# Substitutions in an antibody Fv against a DUF2185 domain-containing protein

The binder covered a surface of strands, loops and adjoining helical residues on the DUF2185 domain-containing protein of Actinokineospora alba. This surface combined basic side chains, an acidic loop and exposed hydrophobic groups.

Target sequence: MGAMKSKPKPSRKVYTTKPVVEGERVVWVCHDEDGDWQFFGETYVCEDDGRIIHLGHLLDQDESLRQVLHMPIGFAATRNDETSGWDIAPYEEDDDDEED

Starting Fv: VH: QVQLQQSGTELKKPGASVKISCKATGYDIDFDEVEWIKQRPGHGLEWIGEIFAIDGYTNYNENFKGKATFTANTSSNTVYMQLSSLTSEDSAVYYCARLGFMRKEAYWGQGTLVTVSA VL: DIVMTQSQKFMSTSVGDRVSVTCKASQNVFKHLAWYQEKPGQSPKTLIYSAINRASGVPDRFTGSASGTDFTLTITNVQSEDLAEYFCQQLYQDRHTFGGGTKLEIK

Computed backbone of the complex, before any changes:
Amino acid sequence: MGAMKSKPKPSRKVYTTKPVVEGERVVWVCHDEDGDWQFFGETYVCEDDGRIIHLGHLLDQDESLRQVLHMPIGFAATRNDETSGWDIAPYEEDDDDEED
Amino acid sequence: QVQLQQSGTELKKPGASVKISCKATGYDIDFDEVEWIKQRPGHGLEWIGEIFAIDGYTNYNENFKGKATFTANTSSNTVYMQLSSLTSEDSAVYYCARLGFMRKEAYWGQGTLVTVSA
Amino acid sequence: DIVMTQSQKFMSTSVGDRVSVTCKASQNVFKHLAWYQEKPGQSPKTLIYSAINRASGVPDRFTGSASGTDFTLTITNVQSEDLAEYFCQQLYQDRHTFGGGTKLEIK
Repeated sequence: MGAMKSKPKPSRKVYTTKPVVEGERVVWVCHDEDGDWQFFGETYVCEDDGRIIHLGHLLDQDESLRQVLHMPIGFAATRNDETSGWDIAPYEEDDDDEED
Repeated sequence: QVQLQQSGTELKKPGASVKISCKATGYDIDFDEVEWIKQRPGHGLEWIGEIFAIDGYTNYNENFKGKATFTANTSSNTVYMQLSSLTSEDSAVYYCARLGFMRKEAYWGQGTLVTVSA
Repeated sequence: DIVMTQSQKFMSTSVGDRVSVTCKASQNVFKHLAWYQEKPGQSPKTLIYSAINRASGVPDRFTGSASGTDFTLTITNVQSEDLAEYFCQQLYQDRHTFGGGTKLEIK
């Protein structure tokens, strides 16, 4: 129930990838359990291609990202491309193999 | 081996301005953010603001808007802070620091003493 | 702004003791908290990042911990060179505020 006072400001540090910084479209956005924001594109990258930048940089590249900044912690948004609408749903861990 | 080297001590008169440099070695500042911090005796550490070197985006503490101005020169791996319209309240040690919450270390410059006296 | 409160401005201890410096955030900052050490005549140095991780070269007698908005820097087996002022800083939101500092005296 926590008070989500406002959307992240343009000065907020966010996680992304080198391809995204260089112009690749963002297709996956996550507001994770640590309160961090992640913005990833289609290109699978290794750890060395991770980047931390300010949110405003990504918004200048793609204003449509504003559409998902209301997401509370624990949600992720996906889309097919920049012209598609966002599918917003609770974030689920895909790599957790310990259910039993 | 990451180091931040600041320019030397400044003695200024009220009404003047000063420009403090902060040069990084041991890493490229292209994706870096640099914070500026003020320390006066008995007043602790006061966050002035930050600059993101990738695009020059700045974020200032409201108390320092109009007082401090940040710039970056990525070709010289250096960021700058200019303080304008100096008063005795601006007498302090000023630090630049690389924000390190996503890395193992945060690095602080050695500090720049600014003394403003009539 | 997120207010960072270090309620103890001065602490006194002896070599070999265990001491804890506390820092309370006025709202949730998650793991985004750093601890700094400022020894007399020196610039601040990072001890702890992300609330619990020791920076390179920091002895293991320095430990960071967190519970909700309460953060603790614990120094075990205190040494004479630990004479310093200790600051917390939150890095969650864009005004990265500092605690007021805690001066540790070694007797």

All structures and effects on binding were computed, and none was measured. Residues were numbered sequentially along each chain rather than by an antibody convention. Each mutant was made from, and compared with, the running best.

## Heavy-chain M102G

M102G was predicted to be beneficial and was carried forward. In CDR-H3, Met102 had rested against target Tyr15 and Ile52, which glycine only grazed. Light-chain Asp94 gained a backbone hydrogen bond to target Lys13, although heavy-chain Arg103 brought a like charge near that lysine. Removing bulk may have let the loops settle more favorably.

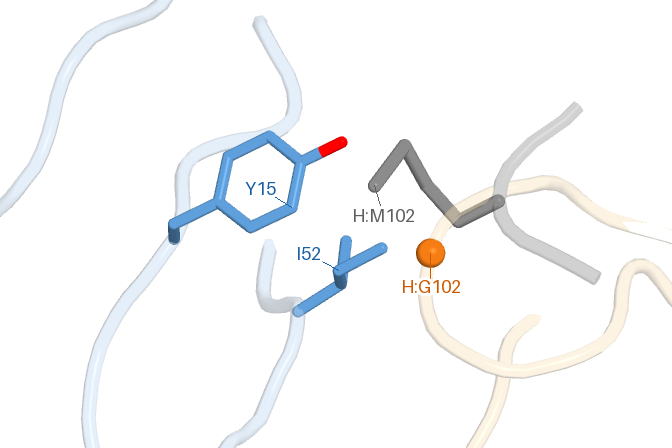
Heavy-chain M102G beside target Tyr15 and Ile52, with the old side chain gray, the new one orange and target residues blue. The close-ups each come from a single predicted structure, whose polar contacts are dashed; the text goes by what most predictions agree on, which may be fewer bonds.

## Heavy-chain Y57H

The predicted effect of Y57H was strongly negative. Tyr57 in CDR-H2 had lain against target Ser11 and His54. The mutant could not be placed reliably, so poorer packing by the smaller, more polar ring remained an inference.

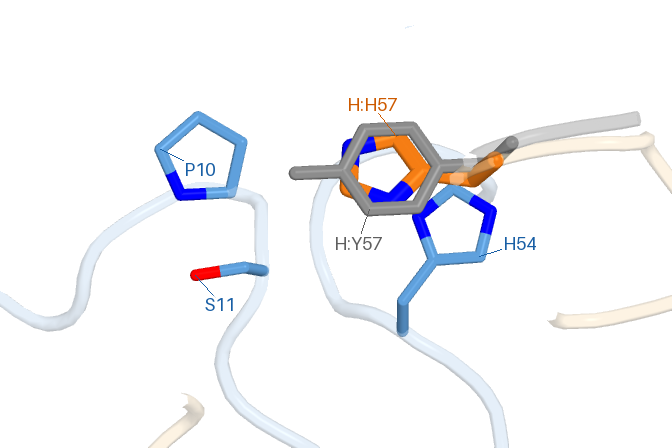
Heavy-chain Y57H, overlaid on the earlier pose, with target Pro10, Ser11 and His54.

## Heavy-chain E50S/F52S

E50S/F52S came out behind in the prediction. In CDR-H2, Glu50 had formed a salt bridge with target Lys13, and Phe52 had contacted target Lys13, Ile53 and His54. The serines kept only a glancing contact with His54. Heavy-chain Glu33 took up a salt bridge to the lysine, but this and other rearrangements apparently did not offset the combined loss of charge and aromatic surface.

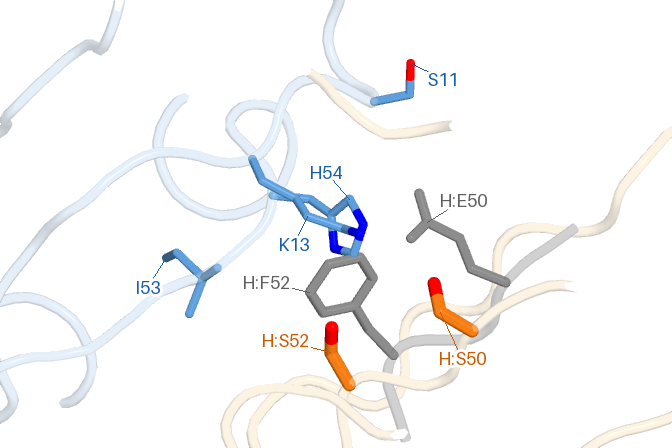
Heavy-chain E50S/F52S with target Ser11, Lys13, Ile53 and His54.

## Heavy-chain F52V

F52V was predicted to be strongly deleterious. No dependable pose emerged, and valine presumably could not span target Lys13, Ile53 and His54 as the ring had. Size alone did not explain why the serine double mutant had suffered less.

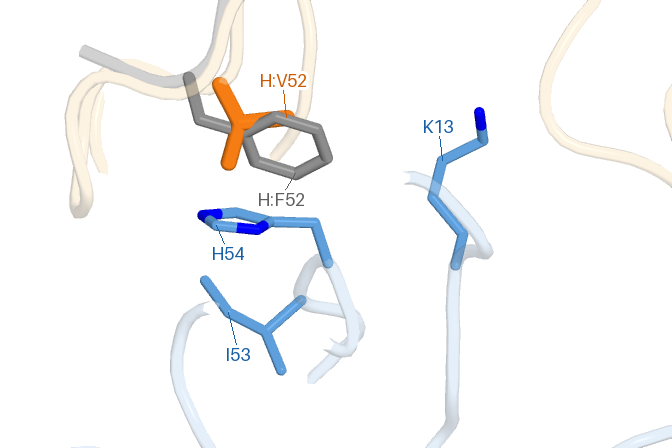
Heavy-chain F52V, overlaid on the earlier pose, with target Lys13, Ile53 and His54.

## Heavy-chain F31Y

F31Y came out ahead in the prediction and joined M102G in the running best. Phe31 in CDR-H1 had only brushed target Arg51 and Ile52, whereas tyrosine packed against target Val21 and Arg51 and hydrogen-bonded to Glu22. The added hydroxyl probably anchored the ring beside the helix. Elsewhere, heavy-chain Phe101 gained contact with target Tyr15, and heavy-chain Arg103 left target Lys13.

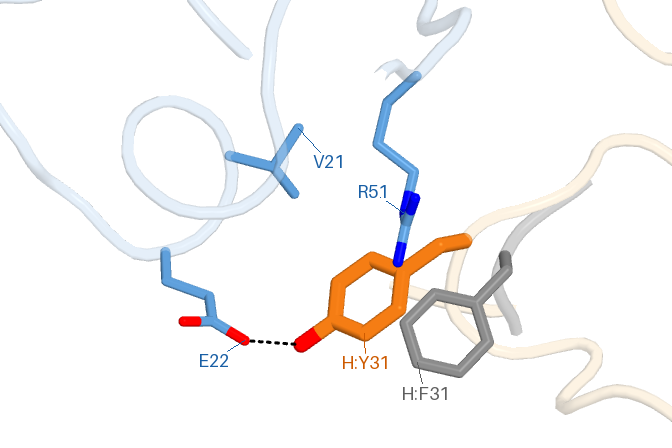
Heavy-chain F31Y with target Val21, Glu22 and Arg51.

## Heavy-chain F101W

F101W was predicted to be neutral and was not retained. Phe101 in CDR-H3 had covered target Tyr15, Gly50, Arg51 and Ile52. Tryptophan, despite its larger ring, kept only Tyr15 and Ile52, and heavy-chain Tyr31 lost contact with target Val21.

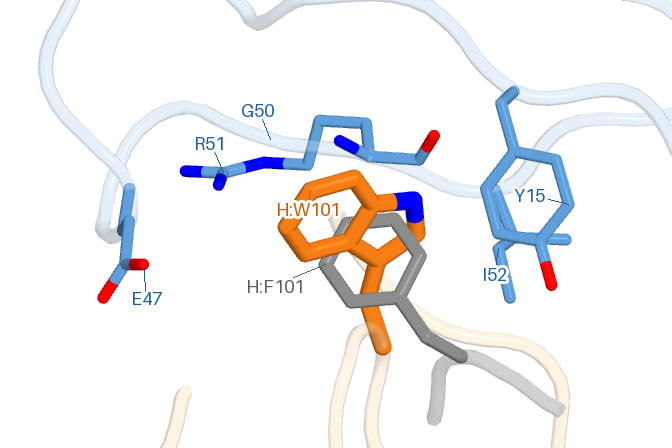
Heavy-chain F101W with target Tyr15, Glu47, Gly50, Arg51 and Ile52.

## Heavy-chain F52V/light-chain K31S

Heavy-chain F52V/light-chain K31S fell far behind in the prediction. Val52 reached target His54 but no longer Lys13 or Ile53. In CDR-L1, Ser31 offered a hydrogen bond to target Asp34 in place of lysine's packing and salt bridge. Heavy-chain Tyr31 also lost its hold on target Val21 and Glu22. Since F52V had already fared badly alone, the contribution of K31S was unclear.

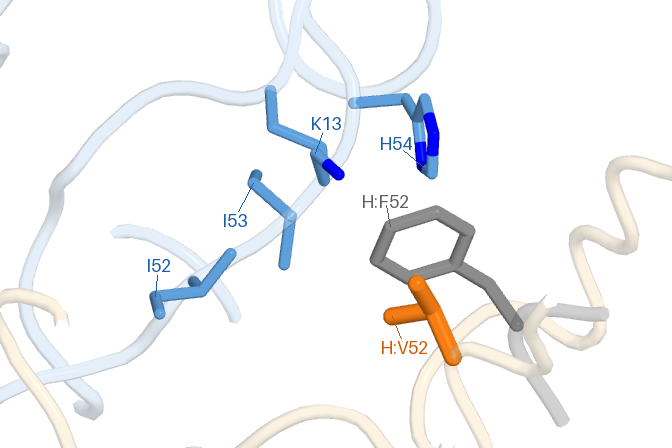
Heavy-chain F52V with target Lys13, Ile52, Ile53 and His54.

## Heavy-chain G100F/light-chain F30N

Heavy-chain G100F/light-chain F30N had a large negative predicted effect. CDR-H3 position 100 made no lasting target contact as either residue. In CDR-L1, Phe30 had covered target Asp34, Gly35 and Ile73, while asparagine only hydrogen-bonded to the Asp34 backbone. Light-chain Lys31 and Tyr92 also lost packing there. Reduced burial was a plausible cause, but a distorted CDR-H3 could not be excluded.

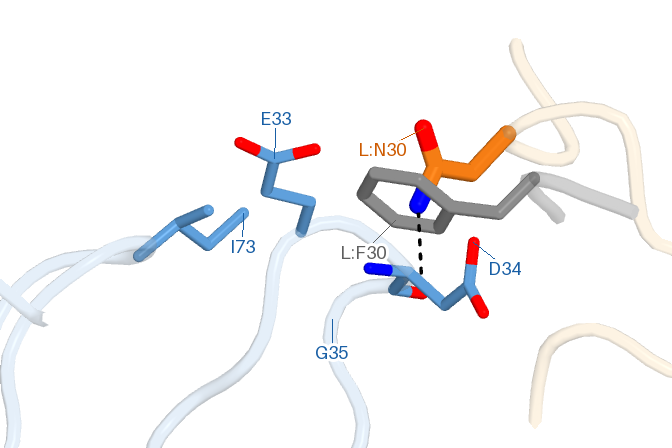
Light-chain F30N with target Glu33, Asp34, Gly35 and Ile73.

## Heavy-chain F101I/light-chain Y92W

Together, heavy-chain F101I/light-chain Y92W were predicted to be deleterious. Ile101 left the target patch of Tyr15, Gly50, Arg51 and Ile52 for Asp48, an unpromising partner for a hydrocarbon side chain. In CDR-L3, Trp92 preserved tyrosine's contacts with target Arg12 and Gly35. The contacts changed at position 101, but neither substitution was tested alone.

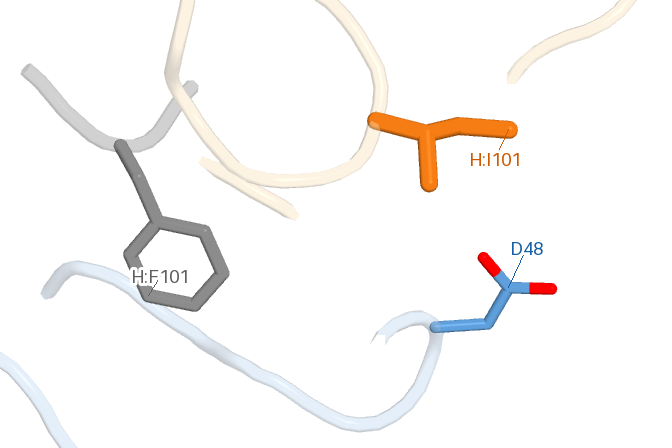
Heavy-chain F101I with target Asp48, the earlier binder overlaid on the new pose.

## Light-chain F30L

F30L came out far behind in the prediction. Leucine scarcely reached target Asp34, Gly35 and Ile73, where phenylalanine had packed, and light-chain Tyr92 lost contact with target Arg12 and Gly35. Hydrophobicity alone seemed insufficient, suggesting that this site favored a broad, flat ring.

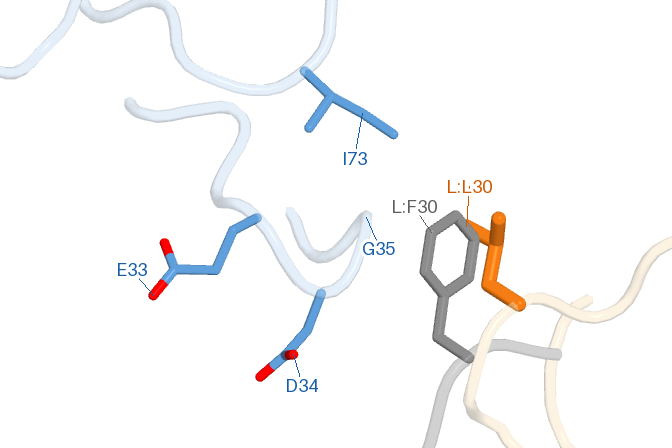
Light-chain F30L with target Glu33, Asp34, Gly35 and Ile73.

## Heavy-chain D55Y

For D55Y, the predicted effect was strongly negative. Asp55 in CDR-H2 had rested against target His54 and hydrogen-bonded to it and His57. The mutant's placement was uncertain, but a bulky phenol was probably a poor replacement for a compact carboxylate beside these histidines.

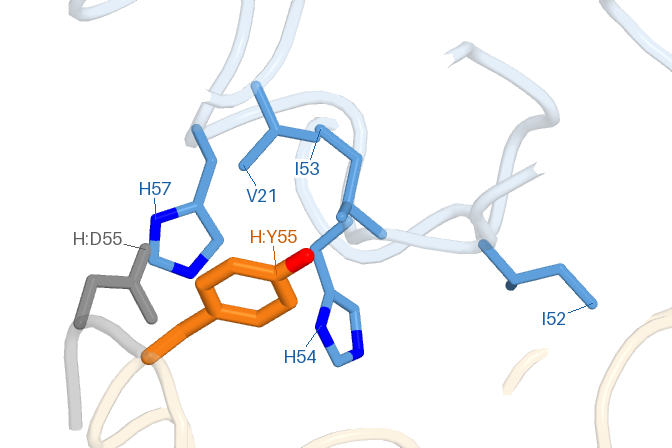
Heavy-chain D55Y with target Val21, Ile52, Ile53, His54 and His57.

## Heavy-chain E33M/light-chain H96F

Heavy-chain E33M/light-chain H96F was predicted to be beneficial, and both substitutions entered the running best. In CDR-H1, Glu33 had lain against target Lys13, whereas methionine met the hydrophobic target Ile53. In CDR-L3, Phe96 kept histidine's packing against Lys13 without its hydrogen bond. Heavy-chain Phe52 exchanged target Lys13 for His57, while heavy-chain Phe101 lost target Tyr15 and light-chain Tyr92 lost target Arg12. A better nonpolar fit may have outweighed these losses, though the benefit could be assigned only to the pair.

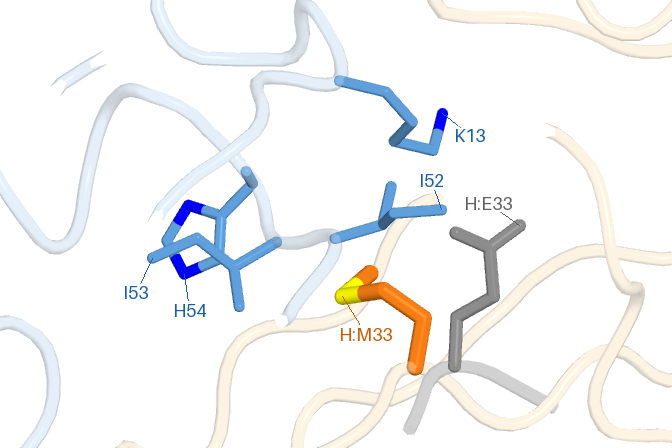
Heavy-chain E33M with target Lys13, Ile52, Ile53 and His54.

## Heavy-chain F101W with Met33 and light-chain Phe96

In this background, F101W again left the prediction essentially unchanged and was not kept. Either ring contacted target Lys13 and Ile52. Heavy-chain Phe52 gained contact with target Val21, while heavy-chain Glu50 and light-chain Phe96 lost packing against Lys13, changes that may have canceled out.

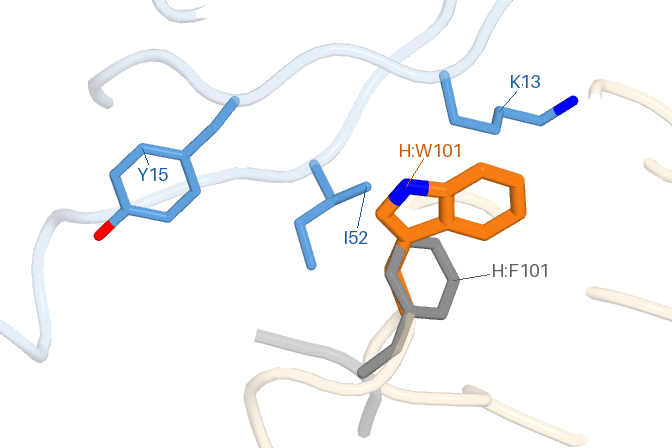
Heavy-chain F101W with target Lys13, Tyr15 and Ile52.

## Heavy-chain E50D/R103P

E50D/R103P was predicted to be strongly deleterious. The shorter Asp50 kept the salt bridge to target Lys13 and hydrogen-bonded to His54, but no longer packed against the lysine. Target His54 lost its packing with heavy-chain Phe52 and its hydrogen bond to heavy-chain Asp55. CDR-H3 position 103 had no persistent target contact before or after, although proline could have constrained the loop. The two contributions were not separable.

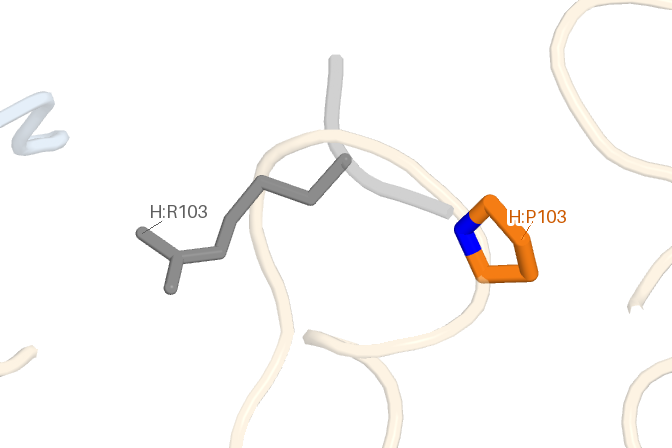
Heavy-chain R103P, the earlier binder overlaid on the new pose, with no target residue near enough to draw.

## Heavy-chain G102S/light-chain Y92Q

The predicted effect of heavy-chain G102S/light-chain Y92Q was negative. Gly102 had only skimmed target Tyr15, and serine added a hydrogen bond to target Asp36. Gln92 gave up tyrosine's contact with target Gly35 and merely brushed Arg12 and Asp34. Heavy-chain Phe101 regained target Tyr15, but light-chain His32 lost its hydrogen bond to the target Asp34 backbone. The pair's losses around the acidic loop apparently exceeded its gains.

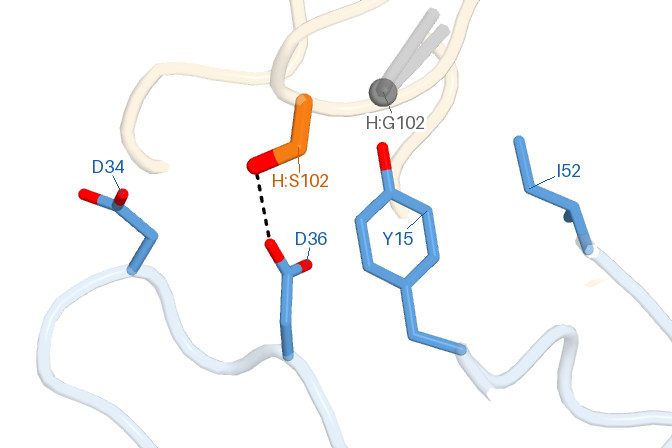
Heavy-chain G102S with target Tyr15, Asp34, Asp36 and Ile52.

## Heavy-chain F31Y/E33M/M102G with light-chain H96F

The best design overall carried these four substitutions and came out far ahead of the starting Fv in the prediction. Its interface was modelled with moderate confidence.

Final Fv: VH: QVQLQQSGTELKKPGASVKISCKATGYDIDYDMVEWIKQRPGHGLEWIGEIFAIDGYTNYNENFKGKATFTANTSSNTVYMQLSSLTSEDSAVYYCARLGFGRKEAYWGQGTLVTVSA VL: DIVMTQSQKFMSTSVGDRVSVTCKASQNVFKHLAWYQEKPGQSPKTLIYSAINRASGVPDRFTGSASGTDFTLTITNVQSEDLAEYFCQQLYQDRFTFGGGTKLEIK

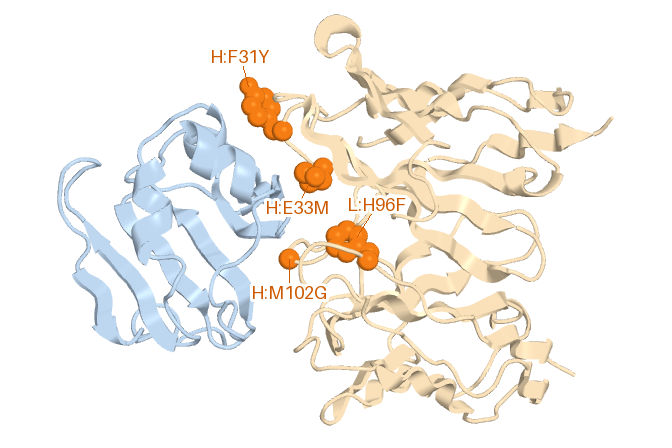
The final complex, with the target pale blue, the binder pale orange and side chains differing from the start as orange spheres.

## What the predictions favored

Around target Ile53, His54 and His57, the predictions favored aromatic heavy-chain Phe52 and Tyr57 with a short hydrogen-bond acceptor, Asp55. The helical Val21 and Glu22 of the target suited heavy-chain Tyr31, a ring with a hydroxyl. Target Lys13 was best served by a salt bridge from heavy-chain Glu50, with nonpolar heavy-chain Met33 and light-chain Phe96 favored as a pair nearby. In CDR-H3, either phenylalanine or tryptophan served at position 101, and glycine was preferred to methionine at 102.

Around target Asp34 and Gly35, predicted binding depended on the ring of light-chain Phe30. Light-chain Lys31, His32 and Tyr92 supplied complementary charge, hydrogen bonds and packing, although their individual importance was not isolated.

The predictions argued against shrinking the rings at heavy-chain 52 and 57 or light-chain 30, and against replacing heavy-chain Asp55 with a bulky aromatic. Mutants that gained a hydrogen bond while giving up established packing came out behind, whereas adding one to a retained ring, as at heavy-chain 31, came out ahead.